The surface that this nanobody covers on its target, a DUF2187 domain-containing protein from the Bacillus cereus group, is a patch of β-strands bordered by loops. It offers nonpolar side chains to rest against, acidic groups, and exposed backbone available for hydrogen bonding.

Target sequence: MDHNTKVKLGDYVQFLYRKNSNLQLTGFVVNILQNTIVVDITEMVDIEVDDVRQVVKHGYYNKVVPTQIKNNAS

Starting nanobody: QVQLVESGGGLVQAGGSLRLSCAASRRSFNRLTIAWFRQAPGKEREFVAKIYVFLGQTTYGDSVKGRFTISRDNAEYLVYLQMDSLKPEDTAVYYCAAVRGNFLDNSESYFSYWGQGTQVTVSS

Predicted structure:
Amino acid sequence: MDHNTKVKLGDYVQFLYRKNSNLQLTGFVVNILQNTIVVDITEMVDIEVDDVRQVVKHGYYNKVVPTQIKNNAS
Amino acid sequence: QVQLVESGGGLVQAGGSLRLSCAASRRSFNRLTIAWFRQAPGKEREFVAKIYVFLGQTTYGDSVKGRFTISRDNAEYLVYLQMDSLKPEDTAVYYCAAVRGNFLDNSESYFSYWGQGTQVTVSS
């Protein structure tokens, strides 16, 4: 598994939800810190997740590239 | 409140092909994982394939890998299951299912929304 420590602000990442490791979340990077990144999942959040900002340790996310994003409102 | 409607089922000879469609006309389409499950008479429902719509990531059950292809049409809010090299063992009711998000486990218990099913019969 590639560990990508070269993410930049606005990149999309996938990672496992801390409160349920069977749930894979997707979002974009809004902050990069020494040991973690902060990911905004607003676009992809189910209304049942409790926080649209997720803190993810380095080594626990993968950079992804969306193939298409629809313009329709959810 | 995701509504799913399957179509494309029918009778086909072994070795033939059939394409199933799943219409999901809800505005949440891009946030869904959409899957096909199937149930043969006297058997438990079995995972066939899934697609995480946002990224186009696909997963297949071992019994269909290499023969079935799941794909999406984002403009029409459709997911297809292309079934090639069909065998009598593929005879089942095929169900379209959906969940918001992407779960690693393929258990049917993670899927919140279900269609009514479409019959596929493969004759020898």

Numbering runs sequentially along each chain and follows no antibody scheme. The binder's CDR2 loop lies across target Tyr12, Gln14, Thr26, Met44, Val64 and Pro66. CDR3 follows target Asn22 to Gln24 and reaches Asp46, while CDR1 meets target Glu43 and Met44. All structures and outcomes are computed rather than measured, with each effect inferred by comparing predicted interfaces. Each variant is made from, and judged against, the best design so far, called the parent sequence.

The variant p.Leu104Ile/p.Asp105Tyr alters neighbouring CDR3 residues. Both hydrogen-bond through their backbones to target Asn22, and the leucine also rests against target Leu16 and Gln24. Predicted binding is reduced. No reliable pose emerges; branching close to the backbone at 104 or added bulk at 105 might disturb the loop, but the effects cannot be separated.

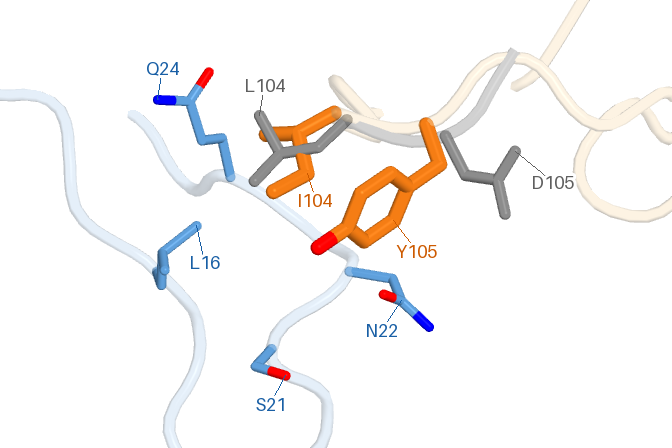
The p.Leu104Ile/p.Asp105Tyr site, with old side chains gray, new ones orange, and target Leu16, Asn22 and Gln24 blue. The close-ups each come from a single predicted structure, whose polar contacts are dashed; only those that persist from model to model count as bonds in the text.

In CDR2, p.Tyr52Pro replaces a residue that hydrogen-bonds to target Thr26 and lies against Met44. The variant ranks far lower and cannot be placed with confidence. Proline lacks both the aromatic ring and the hydroxyl, and its constrained backbone may also reshape the loop.

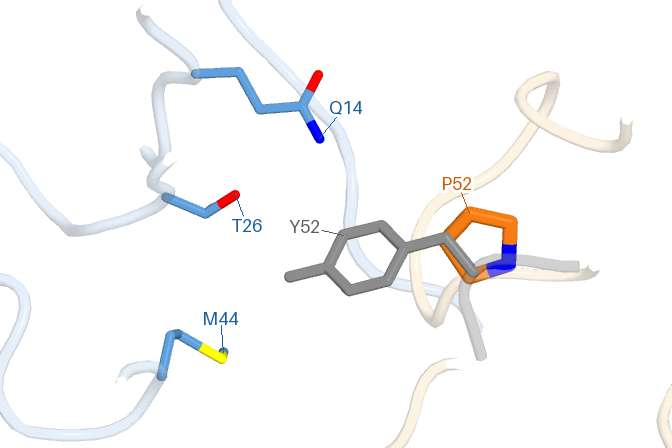
The replacement p.Tyr52Pro beside target Gln14, Thr26 and Met44.

Binder Leu55, also in CDR2, nestles against target Gln14, Val64 and Pro66. With p.Leu55Thr, predicted affinity is lower. The binding geometry is uncertain, but a shorter, more polar side chain probably covers the nonpolar valine and proline less well.

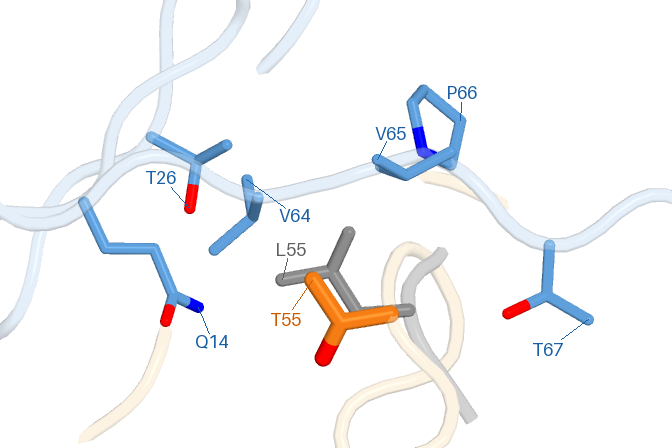
The replacement p.Leu55Thr near target Gln14, Thr26, Val64 and Pro66.

The variant p.Phe54Trp/p.Tyr110Met spans two loops. The CDR2 phenylalanine sits among target Tyr12, Thr26, Met44 and Pro66, while the CDR3 tyrosine contacts and hydrogen-bonds to target Asn22. Predicted binding is improved, and both replacements enter the parent sequence.

Trp54 keeps the old ring's partners, reaches target Glu43, and hydrogen-bonds through its backbone to target Thr67, whereas Met110 only grazes target Asn22. Elsewhere, binder Arg31 gains a salt bridge to target Glu43, and binder Asn30 and Arg72 settle against target Ile69 and Thr67, respectively. Binder Tyr52 loses its hydrogen bond to target Thr26, and binder Asn102 its side-chain bond to target Gln24. The larger indole plausibly fills its site better, although neither replacement is tested alone.

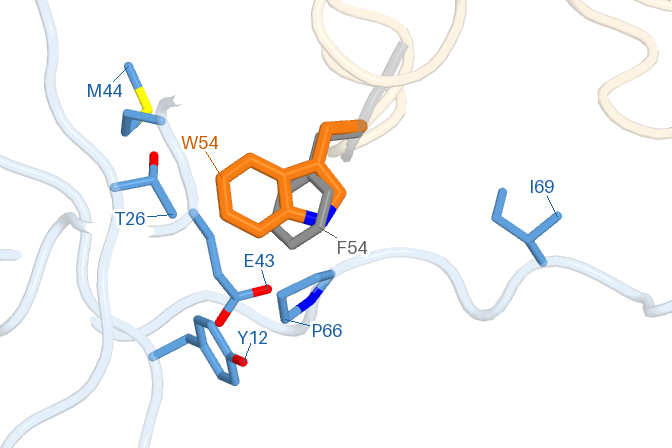
The replacement p.Phe54Trp among target Tyr12, Thr26, Glu43, Met44 and Pro66.

In p.Tyr52Asn/p.Leu55Ile, the outgoing tyrosine now only brushes target Thr26 and Met44, and the leucine contacts target Thr26, Val64 and Pro66. This variant ranks lower. Asn52 lightly meets target Gln14, and Ile55 keeps the valine and proline but loses the threonine. Binder Asn102 also trades packing for a hydrogen bond at target Gln24. Either the missing ring or the altered branching could loosen the fit of CDR2.

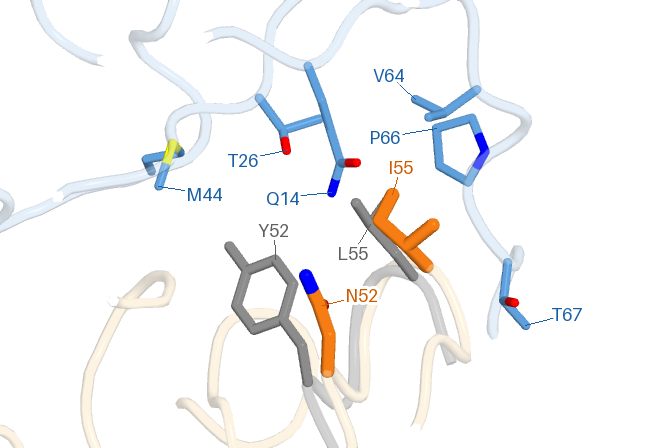
The p.Tyr52Asn/p.Leu55Ile pair with target Gln14, Thr26, Met44, Val64 and Pro66.

The replacement p.Phe103Tyr adds a hydroxyl to a CDR3 ring lying on target Asn22 and Leu23. Predicted affinity is higher, and Tyr103 is carried forward. Its partners are the same, so the contacts do not explain the gain; the hydroxyl may suit a partly exposed ring edge.

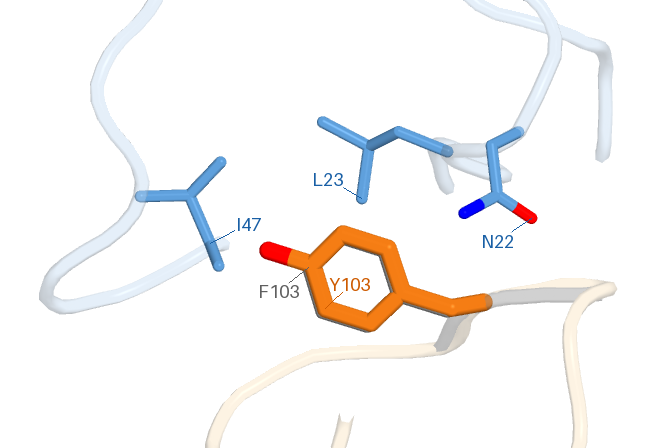
The replacement p.Phe103Tyr beside target Asn22, Leu23 and Ile47.

With p.Tyr52His, a smaller, more polar ring replaces the tyrosine that skims target Thr26 and Met44. Predicted binding is greatly reduced. His52 retains only marginal contact with the methionine, and binder Arg31 loses its salt bridge to target Glu43 while coming against target Asp46. The tyrosine may therefore help position the surrounding loops.

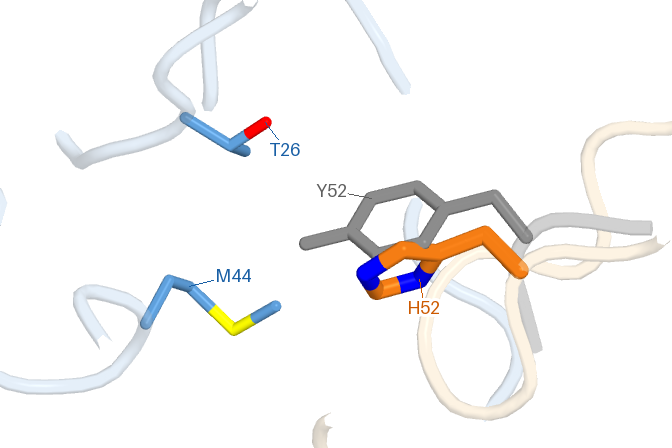
The replacement p.Tyr52His facing target Thr26 and Met44.

A larger ring enters the same lightly contacting position in p.Tyr52Trp. The variant ranks far below the parent sequence. Trp52 makes only glancing contact with target Gln14, Thr26 and Met44, which hardly accounts for the loss. Together with the histidine result, this suggests that the site needs tyrosine's particular shape and chemistry, beyond aromatic character.

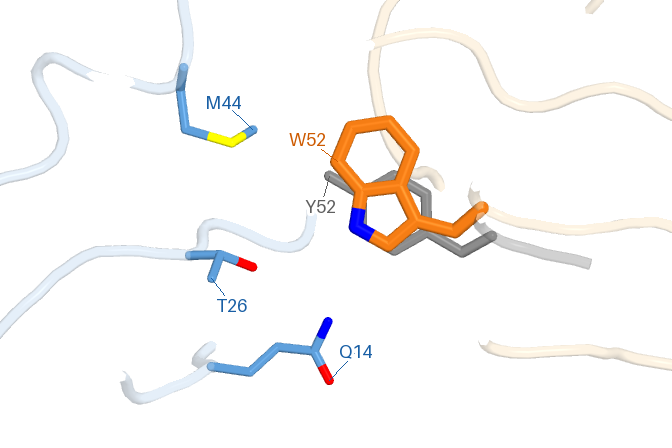
The replacement p.Tyr52Trp near target Gln14, Thr26 and Met44.

In CDR3, p.Arg100Lys exchanges the basic residue that lies against target Asp46 and forms a salt bridge with it. Predicted binding is essentially unchanged, and the parent sequence keeps arginine. Lysine reproduces both interactions, so positive charge probably matters more here than the group carrying it.

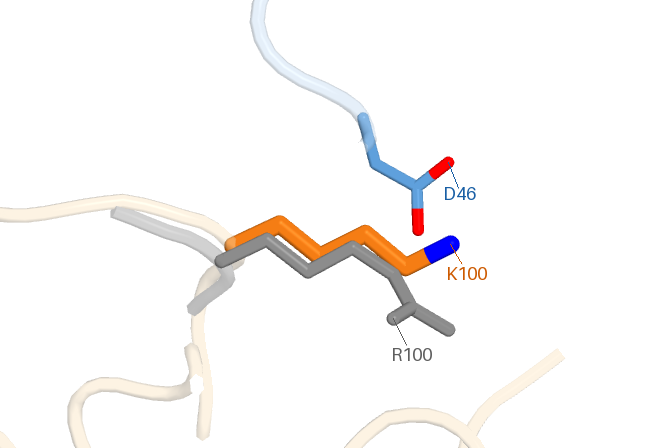
The replacement p.Arg100Lys opposite target Asp46.

The variant p.Asn102Phe/p.Leu104Phe places aromatic rings where CDR3 pairs with the target's backbone, at Gln24 and Asn22 respectively. Both original side chains touch target Gln24, and the leucine also meets target Leu16. Predicted affinity is much lower. No dependable complex is obtained, though either ring could crowd the close approach that backbone pairing requires.

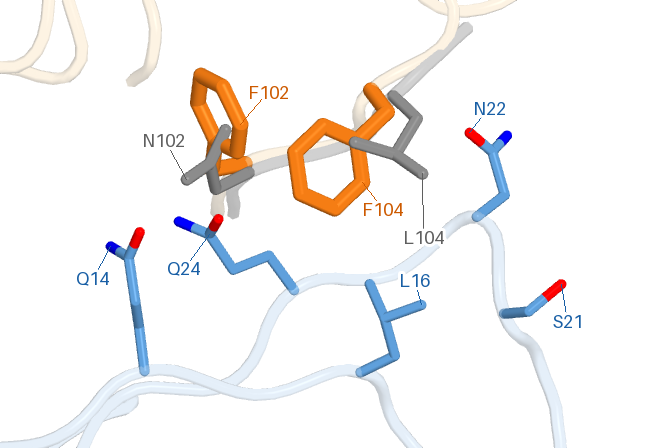
The p.Asn102Phe/p.Leu104Phe pair with target Gln14, Leu16, Asn22 and Gln24.

In p.Asn102Val/p.Asp105Ser, the residues replaced bond through their backbones to target Gln24 and Asn22, respectively, and the asparagine also leans on that glutamine. The variant ranks much lower. The backbone bonds survive, but Val102 no longer packs against the glutamine. So small a change in contacts suggests that the original side chains may also stabilize the loop's shape, as asparagine and aspartate often do.

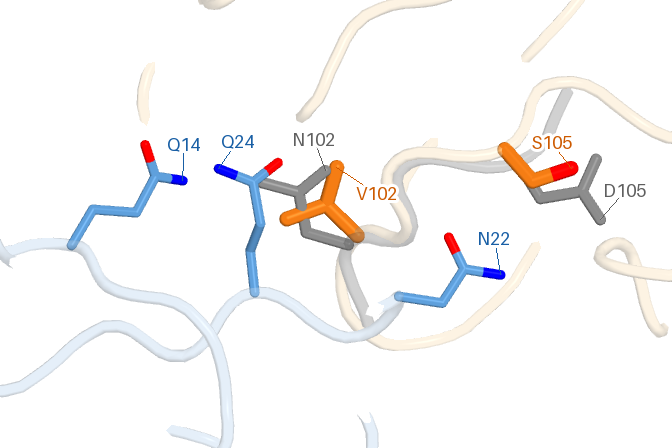
The p.Asn102Val/p.Asp105Ser pair beside target Gln14, Asn22 and Gln24.

The variant p.Tyr52Phe/p.Tyr103Arg removes a hydroxyl from the ring near target Thr26 and Met44, and exchanges the ring on target Asn22 and Leu23 for a flexible, charged chain. Predicted binding is sharply reduced, and the pose is unresolved. Losing the flat surface at 103 is a plausible cause, but the missing hydroxyl at 52 could also contribute.

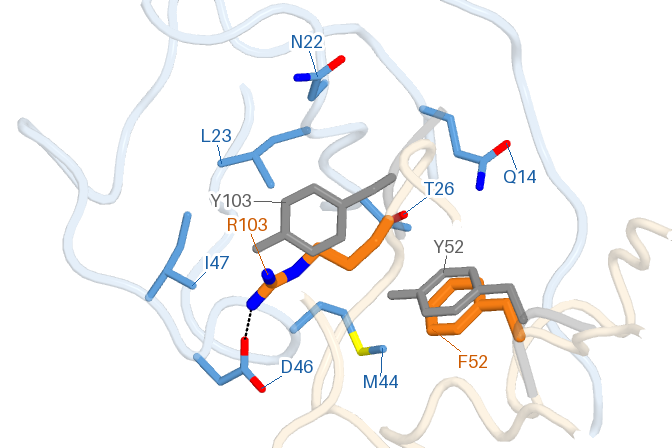
The p.Tyr52Phe/p.Tyr103Arg pair with target Asn22, Leu23, Thr26 and Met44.

In CDR1, p.Asn30Gly removes a side chain that has no persistent target contact in the current parent sequence. The variant ranks higher and becomes the new parent. Glycine makes no lasting contact either, so direct interactions leave the result unexplained. Its backbone freedom may let the loop adopt a less strained conformation.

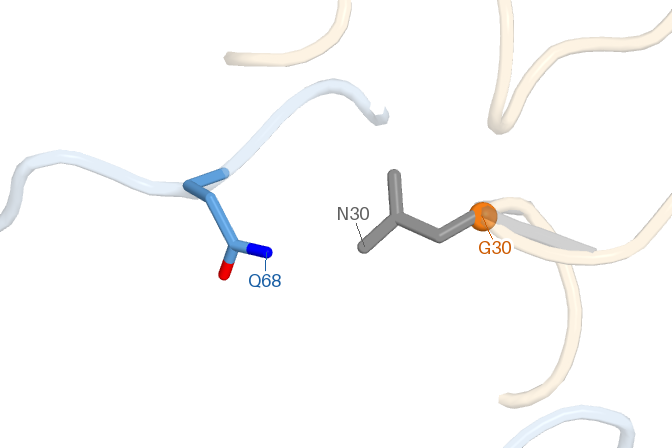
The replacement p.Asn30Gly near target Gln68.

Acidic side chains are introduced by p.Tyr52Asp/p.Leu104Glu, replacing the tyrosine at the edge of target Thr26 and Met44 and the leucine against target Leu16 and Gln24. Predicted affinity is far lower. There is no trustworthy pose, but withdrawing a carboxylate from water to lie beside methionine or leucine is likely to be costly at either site.

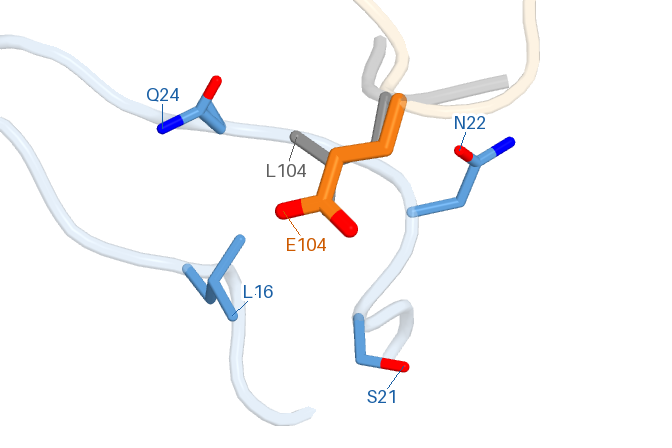
The replacement p.Leu104Glu, with the variant laid onto the parent's pose, beside target Leu16, Asn22 and Gln24.

The replacement p.Asn102Trp enlarges the CDR3 residue that contacts target Gln24 and pairs with its backbone. Predicted binding is reduced. Yet Trp102 preserves both interactions and adds a hydrogen bond to the glutamine, while binder Arg31 gains a bond to the backbone of target Ile69 and binder Trp54 gains packing against target Met44. These additions do not explain the loss, which may reflect a conformational preference for asparagine.

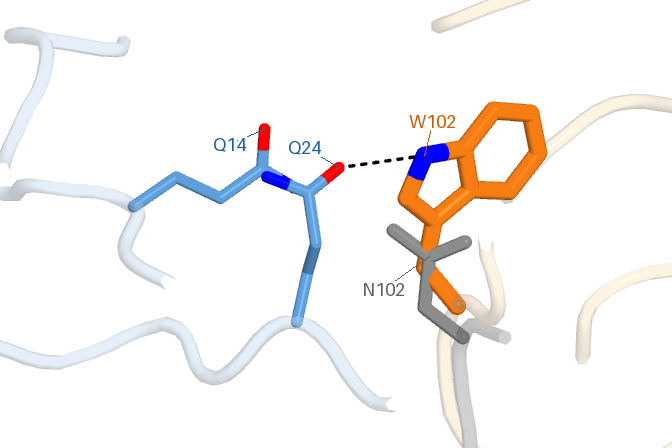
The replacement p.Asn102Trp beside target Gln14 and Gln24.

With p.Leu55Glu, a charged residue takes the place of the leucine covering target Thr26, Val64 and Pro66. This variant ranks far lower. Glu55 hydrogen-bonds to target Gln14 and Thr26 and still lies against the threonine, but leaves the valine and proline. The new polar bonds apparently cannot compensate for the lost hydrophobic contact.

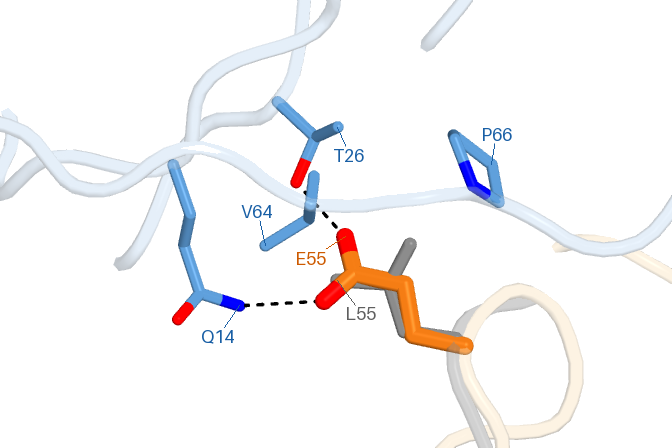
The replacement p.Leu55Glu among target Gln14, Thr26, Val64 and Pro66.

The variant p.Arg31Asn/p.Gln57Ile replaces the CDR1 arginine that engages both the backbone and the carboxylate of target Glu43, along with the CDR2 glutamine that hydrogen-bonds to target Gln14. Predicted affinity is much lower, and the binder's placement is uncertain. Asparagine cannot form the salt bridge, nor can isoleucine's side chain form the hydrogen bond, so either loss may be responsible.

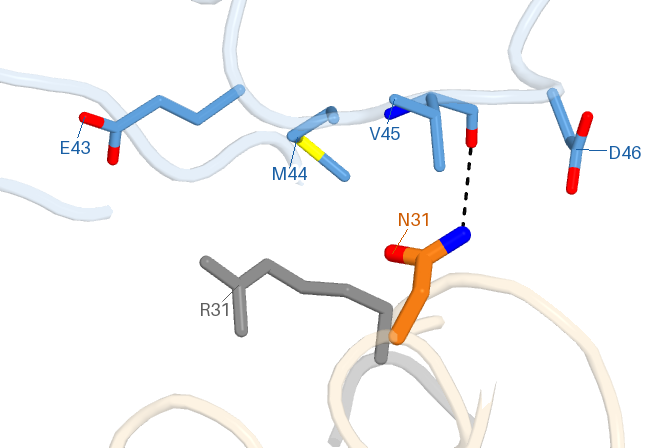
The replacement p.Arg31Asn near target Glu43, Met44 and Asp46.

The best design overall carries p.Asn30Gly/p.Phe54Trp/p.Phe103Tyr/p.Tyr110Met. It ranks far higher than the starting nanobody, and its interface is predicted with confidence.

Final sequence: QVQLVESGGGLVQAGGSLRLSCAASRRSFGRLTIAWFRQAPGKEREFVAKIYVWLGQTTYGDSVKGRFTISRDNAEYLVYLQMDSLKPEDTAVYYCAAVRGNYLDNSESMFSYWGQGTQVTVSS

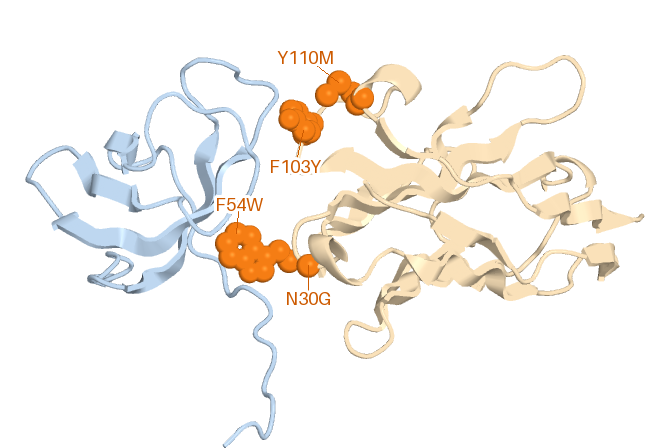
The whole final complex, with the target pale blue, the binder pale orange, and side chains that differ from the start as orange spheres.

Against this target, the predictions favor a hydrophobic centre in CDR2: a broad ring at 54, with tryptophan covering target Tyr12, Thr26, Glu43 and Pro66, and leucine at 55 over target Val64 and Pro66. In CDR3 they favor Asn102, Leu104 and Asp105, whose backbones bond to target Gln24 and Asn22, with tyrosine at 103 lying on target Asn22 and Leu23. Polar contacts surround these, from binder Arg31 to target Glu43, binder Gln57 to target Gln14, framework Arg72 to target Thr67, and either arginine or lysine at binder position 100 to target Asp46.

Glycine at binder position 30 and tyrosine at 52 are also preferred, despite little direct contact. The predictions argue against replacing Tyr52, putting polar or charged side chains at 55, or adding bulk at 102. Branched, aromatic or acidic substitutes for Leu104 also fare poorly, though each is seen only alongside another replacement.